The target was a thioredoxin family protein from Rhodobacterales, or possibly one domain of it.

Target sequence: MRNVIRLLGIGLALSAGAAWAEVRLVMAEQVGCAYCERWDDEIAEIYPKTGEGQAAPLLRYDIHSGTPASFELARPVNFTPTFILVVDGQEVNRIEGYPGEDFFWGLLGMMLERAEVPVVPAQPAGAEANG

The site combined helical residues (Y35, R38, E42, E101, D102, F103, G106, L107, M110, R114), a strand (R94 to E96) and loops (F79, G97 to G100). The binder was a 116-residue nanobody, numbered sequentially rather than by an antibody scheme.

Starting design: QVQLQESGGGLVQAGGSLRLSCAASGNISSFNIMGWYRQAPGKEREFVAGIYNGFTLYADSVKGRFTISRDNAKNTVYLQMNSLKPEDTAVYYCAAGVNLEDPEYWGQGTQVTVSS

Structure prediction before any mutation:
């Protein structure tokens, strides 16, 4: 007589979503950098409030303190500021210098799109209507 | 030093087209953005179009009518101006630098006149 084997189906956790990319915008800077100061004046306060800034949170480092161990550059930094899009610890693109406010946002948006980084538009204050 | 030389300006009827050129020479590694600005009589100079690493920006007043492009082998940018209007009449300046809000290098300008 063959015994009836009870197959307990253990649901496998879907691993397709478990490997989400870690995305950072790295700002290479230094003391006395006039265009670093201009970016700070024009962009820095609003950056974390934008969809782009939430998709790629800012990480700053001073070029004289050495590159942080958390990422690898594709090539040396020769400009400050340099904005480096890092996905899973690897440089995938960069903006060398601060090209002005409109160019910065346009270039960052293009880099995020090419890297397939999803960007959710930031919600305006008081626009939440759904429960 | 960087030198910028504009060409291609002139007189054109409304609805017509012109193509401006700007050749860059000298220390071309000192800038990464090129663009076009214009100044009408009695007005401040204003941004028209810019290009950085293949990415382009346009002033709202020229979107859909003007196209900026770059020939990297010749270090030359072009401004194709279509559907020209009398209000496009200005001296057009080529500019280059590392920031479009404060370009370091400027050409001498080329006159564009659009007759009604």
């Amino acid at each position: 007589m063959r015994n009836v084997i009870r197959l307990l189906g253990i649901g496998l956790a879907l691993s397709a979503g478990a490997a989400w990319a870690e995305v950072r915008l790295v700002m290479a800077e230094q003391v006395g950098c006039a265009y670093c100061e201009r970016w700070d004046d024009e962009i820095a306060e609003i950056y974390p409030k934008t969809g782009e800034g939430q998709a790629a949170p800012l990480l700053r480092y001073d070029i004289h303190s050495g590159t942080p161990a958390s990422f690898e550059l594709a090539r040396p930094v020769n400009f400050t500021p340099t904005f480096i899009l890092v996905v899973d610890g690897q440089e995938v693109n960069r903006i060398e210098g601060y090209p002005g406010e409109d160019f910065f946002w346009g270039l960052l948006g293009m880099m995020l799109e090419r890297a397939e980084v999803p960007v959710v538009p930031a919600q305006p204050a008081g626009a939440e209507a759904n429960g | 030093q960087v030198q910028l030389q504009e060409s291609g300006g002139g007189l054109v009827q409304a609805g017509g087209s012109l193509r401006l050129s700007c050749a860059a020479s000298g220390n071309i590694s000192s800038f990464n953005i090129m663009g076009w600005y214009r100044q009408a009589p009695g007005k401040e100079r204003e941004f028209v179009a810019g290009i950085y690493n293949g990415f382009t920006l346009y002033a709202d007043s020229v979107k859909g009518r003007f196209t900026i492009s770059r020939d990297n082998a010749k270090n030359t940018v072009y401004l194709q101006m279509n559907s020209l209007k009398p209000e496009d009449t200005a001296v057009y300046y080529c500019a280059a630098g590392v920031n479009l809000e404060d370009p370091e290098y400027w050409g001498q300008g080329t006159q564009v006149t659009v007759s009604s």

The nanobody initially used N32 and I33 in CDR1, Y52, F55 and L57 in CDR2, and V98 through D102 in CDR3. All structures were computed, and every outcome came from comparing predicted interfaces, with nothing measured. Each round placed substitutions on the template, the best design up to that point.

## Round 1: positions 32 and 98

Carrying N32→M and V98→M, the modelled complex appeared less stable than the template. N32 had hydrogen-bonded to the backbone of target E96, and V98 had rested against target Y35. Methionine lacks the amide for such a bond, a possible cost, but no reliable pose emerged to show it.

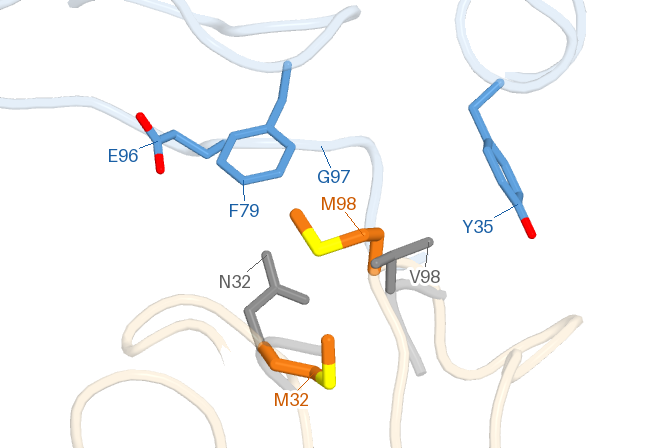
V98→M and N32→M near target Y35, F79 and E96, with old side chains gray, new ones orange and target residues blue. Each close-up shows one of several predicted models, with close polar atoms joined by dashes; a bond that most other predictions lack is treated as absent in the text.

## Round 2: positions 57, 98 and 102

For L57→F, V98→W and D102→I, the prediction was a loss of affinity. F57 reached target F103, G106, L107 and M110, the patch that binder F55 had covered, while F55 lost F103 and G106. The two rings may have competed for one surface. W98 lay against target F79 and E96 instead of Y35, and uncharged I102 only grazed target R38, where aspartate had made a salt bridge.

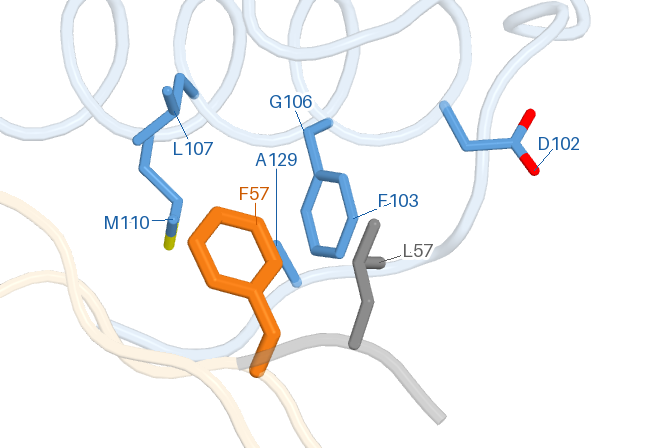
L57→F with target D102, F103, G106, L107 and M110.

## Round 3: positions 55 and 98

F55→I with V98→L likely disfavored complex formation in the model. Of the patch under the F55 ring, isoleucine retained only target M110, and L98 moved from target Y35 to F79. Both residues stayed hydrophobic, so shape seemed to matter as well as nonpolar character.

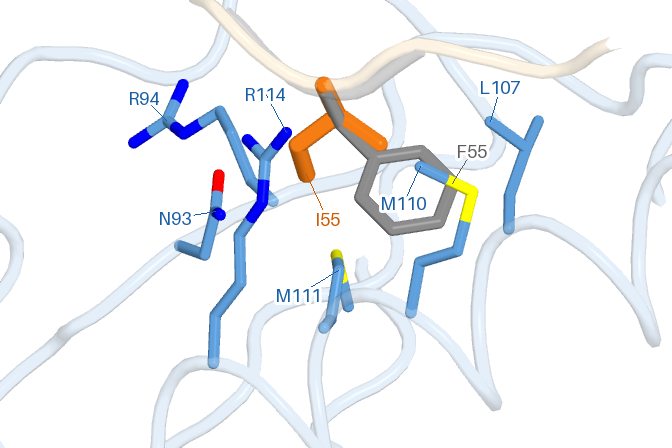
F55→I with target L107, M110, M111 and R114, the old binder laid onto the new pose.

## Round 4: positions 33 and 55

With I33→M and F55→S, the predicted complex looked less stable than the template. I33 had touched target P99, and F55 had covered the nonpolar helix face from F103 to M110. A small, polar serine would probably leave that face exposed, although the variant could not be placed with confidence.

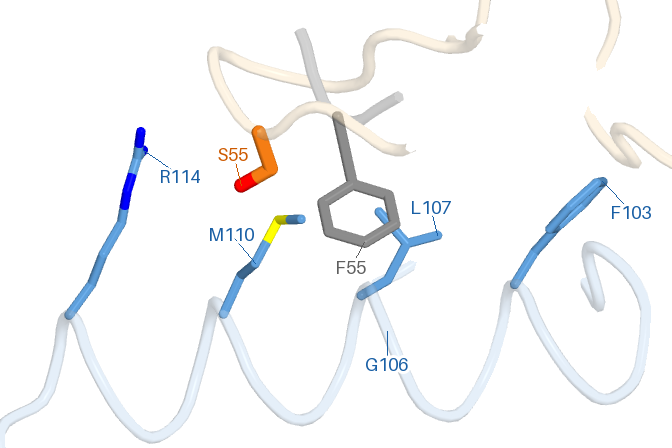
F55→S with target F103, G106, L107 and M110.

## Round 5: positions 52 and 101

The predicted outcome of Y52→L and E101→L was a large loss of affinity. Y52 had packed against target F103 and L107 and hydrogen-bonded to the E96 backbone. Binder E101 had sat near two like charges, target E42 and E101, but had also touched G100 and bonded to the target E101 backbone. The pose was uncertain, but any relief from repulsion was apparently outweighed, perhaps by the removal of two polar side chains that anchored the loops.

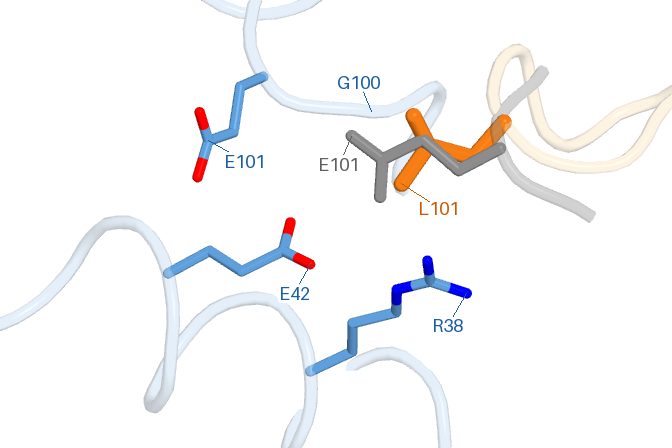
E101→L with target R38, E42, G100 and E101.

## Round 6: positions 57 and 102

L57→F together with D102→F was predicted to disfavor complex formation. L57 had fitted against target D102 and F103, and binder D102 had paired with target R38. No dependable pose resulted. As in round 2, extra bulk at 57 coincided with loss of the charge at 102, so the two effects could not be separated.

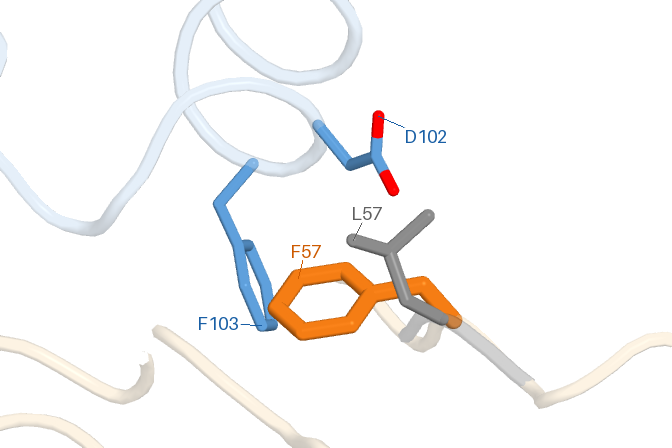
L57→F with target D102 and F103, the variant laid onto the earlier design's pose.

## Round 7: positions 32, 52 and 100

Carrying N32→F, Y52→F and L100→F, the computed complex appeared far less stable than the template. Phenylalanine could replace neither of the side-chain hydrogen bonds that N32 and Y52 had offered the target E96 backbone. It might also have crowded target F103, which L100 had touched. Without a trustworthy pose, both explanations remained inferences.

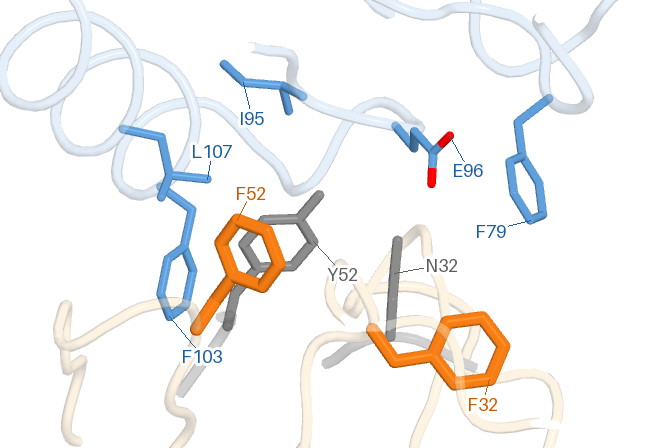
Y52→F and N32→F with target F79, I95, E96, F103 and L107.

## Round 8: positions 50, 52 and 100

For G50→I, Y52→R and L100→P, the model indicated a large loss of affinity. The placement was unresolved, but each substitution had a plausible cost. Isoleucine added bulk where glycine had just brushed target F103, and arginine brought charge to the nonpolar F103 and L107. Proline has no backbone NH, which could have disrupted the main-chain hydrogen bond between position 100 and target P99.

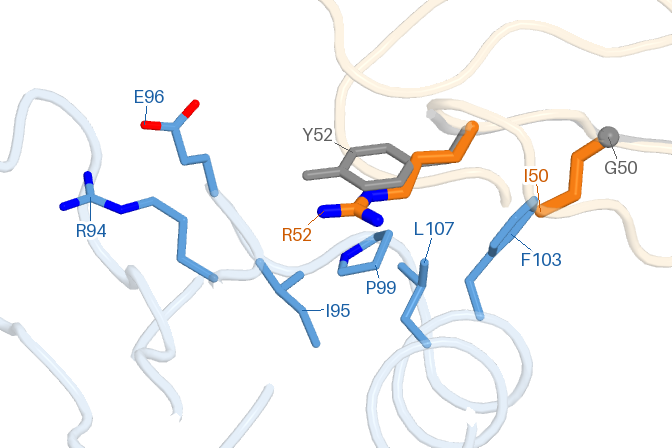
Y52→R and G50→I with target E96, P99, F103 and L107, the variant laid onto the earlier design's pose.

## Round 9: positions 50, 52 and 99

G50→Q, Y52→Q and N99→R likely disfavored complex formation strongly, by prediction. N99 had nestled against target Y35 and P99 while bonding to the Y98 backbone, a space that may not admit a long arginine. The glutamines put polar groups near target F103 and removed the ring at 52. No convincing pose was available to test either idea.

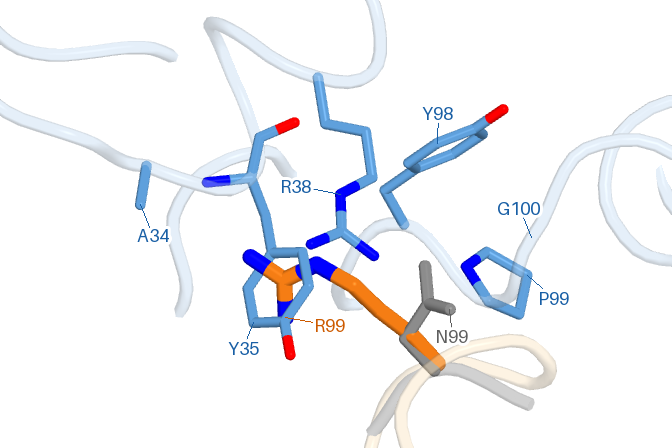
N99→R with target Y35, R38, Y98 and P99, the variant laid onto the earlier design's pose.

## Round 10: positions 57 and 102

With L57→D and D102→Q, the modelled complex appeared much less stable than the template. The pose was again uncertain. In the old arrangement, D57 would have placed a negative charge beside target D102 and the F103 ring, while neutral Q102 could not form the salt bridge to target R38.

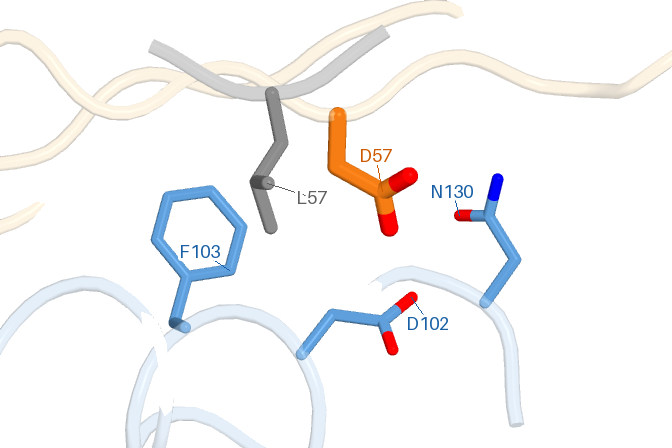
L57→D with target D102 and F103.

## Round 11: positions 32 and 54

The prediction for N32→R and G54→D was a gain of affinity. R32 exchanged the backbone hydrogen bond for a salt bridge with target E96 and packed against E96 and F79. D54 formed a salt bridge with target R114, where glycine had made no lasting contact. Matching charges on two sides of the site probably explained the gain, though neither substitution was tested alone. This design became the template.

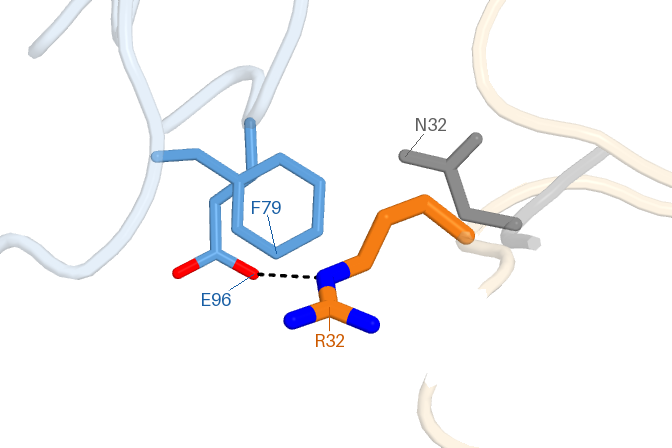
N32→R with target F79 and E96.

## Round 12: positions 55 and 56

F55→L with T56→N was predicted to disfavor complex formation strongly. In the new template, F55 had spanned target N93, L107, M110, M111 and R114, whereas leucine reached only G106 and M110. N56 lost threonine's faint touch on M110. The pose shifted, taking binder R32 off target F79 and E96 and bringing like charges together: binder R32 near target R75, and binder D60 near target D102. The ring may therefore have helped orient the whole nanobody.

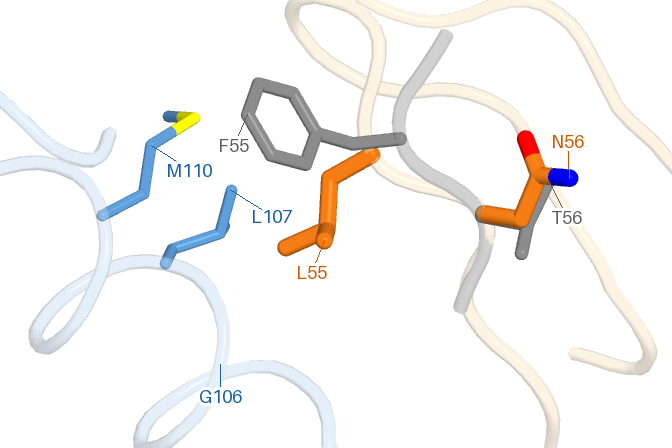
F55→L and T56→N with target G106, L107 and M110, the old binder laid onto the new pose.

## Round 13: positions 55 and 99

Carrying F55→I and N99→S, the predicted complex looked far less stable than the template. I55 kept only target L107 and M110. S99 preserved the Y98 backbone bond and the Y35 contact but no longer reached target P99. Both side chains were smaller, and reduced packing was the likely cost.

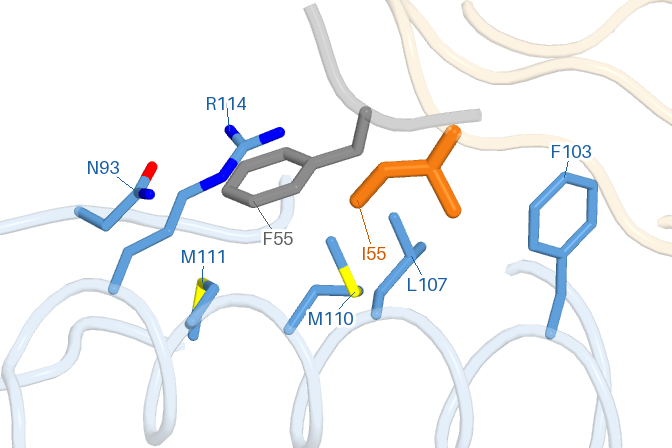
F55→I with target N93, L107, M110, M111 and R114.

## Round 14: positions 28, 31 and 33

For I28→L, F31→V and I33→V, the computed outcome was a gain of affinity. Positions 28 and 31 had no persistent target contact before or after. V33 touched target P99, a contact that I33 had made at the start but lacked in this template. That small difference explained little, and CDR1 may simply have settled better. All three substitutions were carried forward.

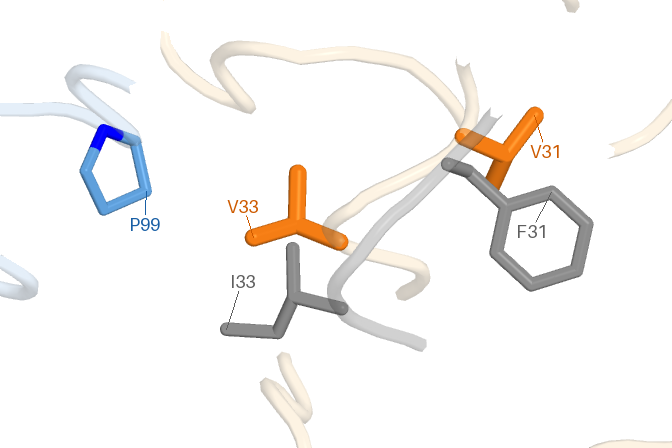
I33→V and F31→V with target P99.

## Round 15: positions 52 and 57

Y52→F with L57→I likely disfavored complex formation in the model. F52 lay along target I95, E96, G97, P99 and L107, but lost F103 and, lacking a hydroxyl, the E96 backbone bond. I57 traded target D102 for L107. Elsewhere, binder D54 lost its salt bridge with R114, and F55 slipped off target F103 and G106. New contacts, including a bond from binder N53 to the E96 backbone, apparently did not compensate.

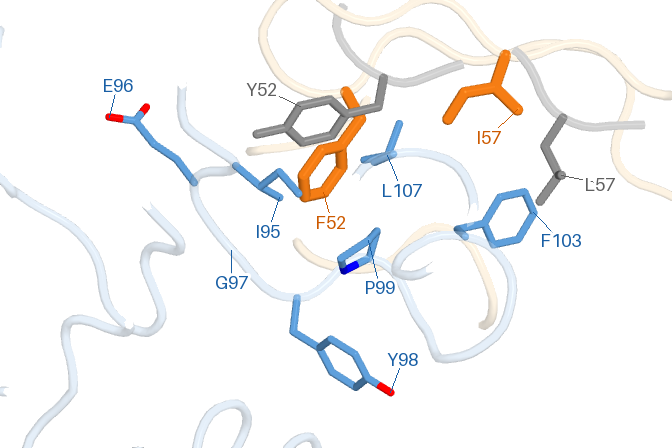
Y52→F and L57→I with target I95, E96, P99, F103 and L107.

## Round 16: positions 53 and 100

With N53→G and L100→M, the modelled complex appeared more stable than the template. Position 53 had no stable contact either way, and M100 kept both the main-chain bond to target P99 and the packing against F103. The contacts thus left the gain unexplained, although glycine might have eased the CDR2 turn, or flexible methionine might have fitted F103 better. Both substitutions were kept.

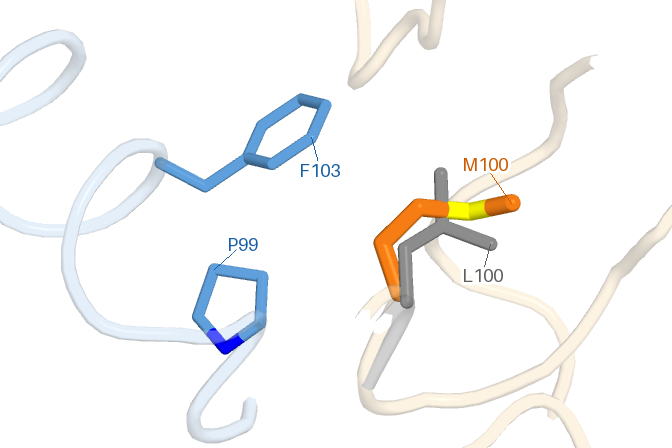
L100→M with target P99 and F103.

## The resulting design

The round 16 design was the best overall, with a confidently modelled interface predicted to be far better than the starting one. It carried I28→L, F31→V, N32→R, I33→V, N53→G, G54→D and L100→M.

Final design: QVQLQESGGGLVQAGGSLRLSCAASGNLSSVRVMGWYRQAPGKEREFVAGIYGDFTLYADSVKGRFTISRDNAKNTVYLQMNSLKPEDTAVYYCAAGVNMEDPEYWGQGTQVTVSS

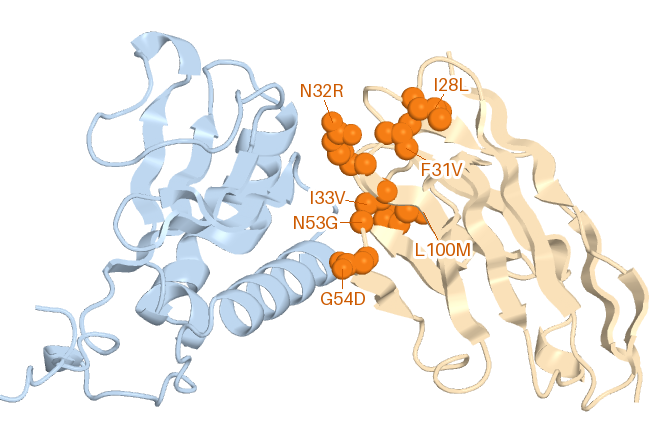
The whole final complex, with the target pale blue, the binder pale orange and side chains that differ from the start as orange spheres.

## What this target wants

The predictions favored a nonpolar core around target F103, L107 and M110, supplied by binder Y52, F55, L57 and M100, with V33 also touching F103 in the final model. Position 52 seemed to need both a ring and a hydroxyl for the E96 backbone, 55 a broad aromatic face, and 57 a leucine.

In CDR3, they favored compact V98 against target Y35, N99 against Y35 and P99, and hydrogen bonds from binder positions 99 to 101 to the target backbone at Y98, P99 and E101. Around the core, they favored complementary charges: binder R32 to target E96, D54 to R114, and an acid for R38. Binder D102 filled that last role at first, and binder E101 did so in the final model despite nearby target acids.

Since substitutions always came in groups, the cautions rested on shared outcomes. The predictions argued against replacing Y52 or L57, shrinking F55, enlarging G50 or V98, changing N99, placing proline or phenylalanine at 100, and neutralizing the CDR3 acids.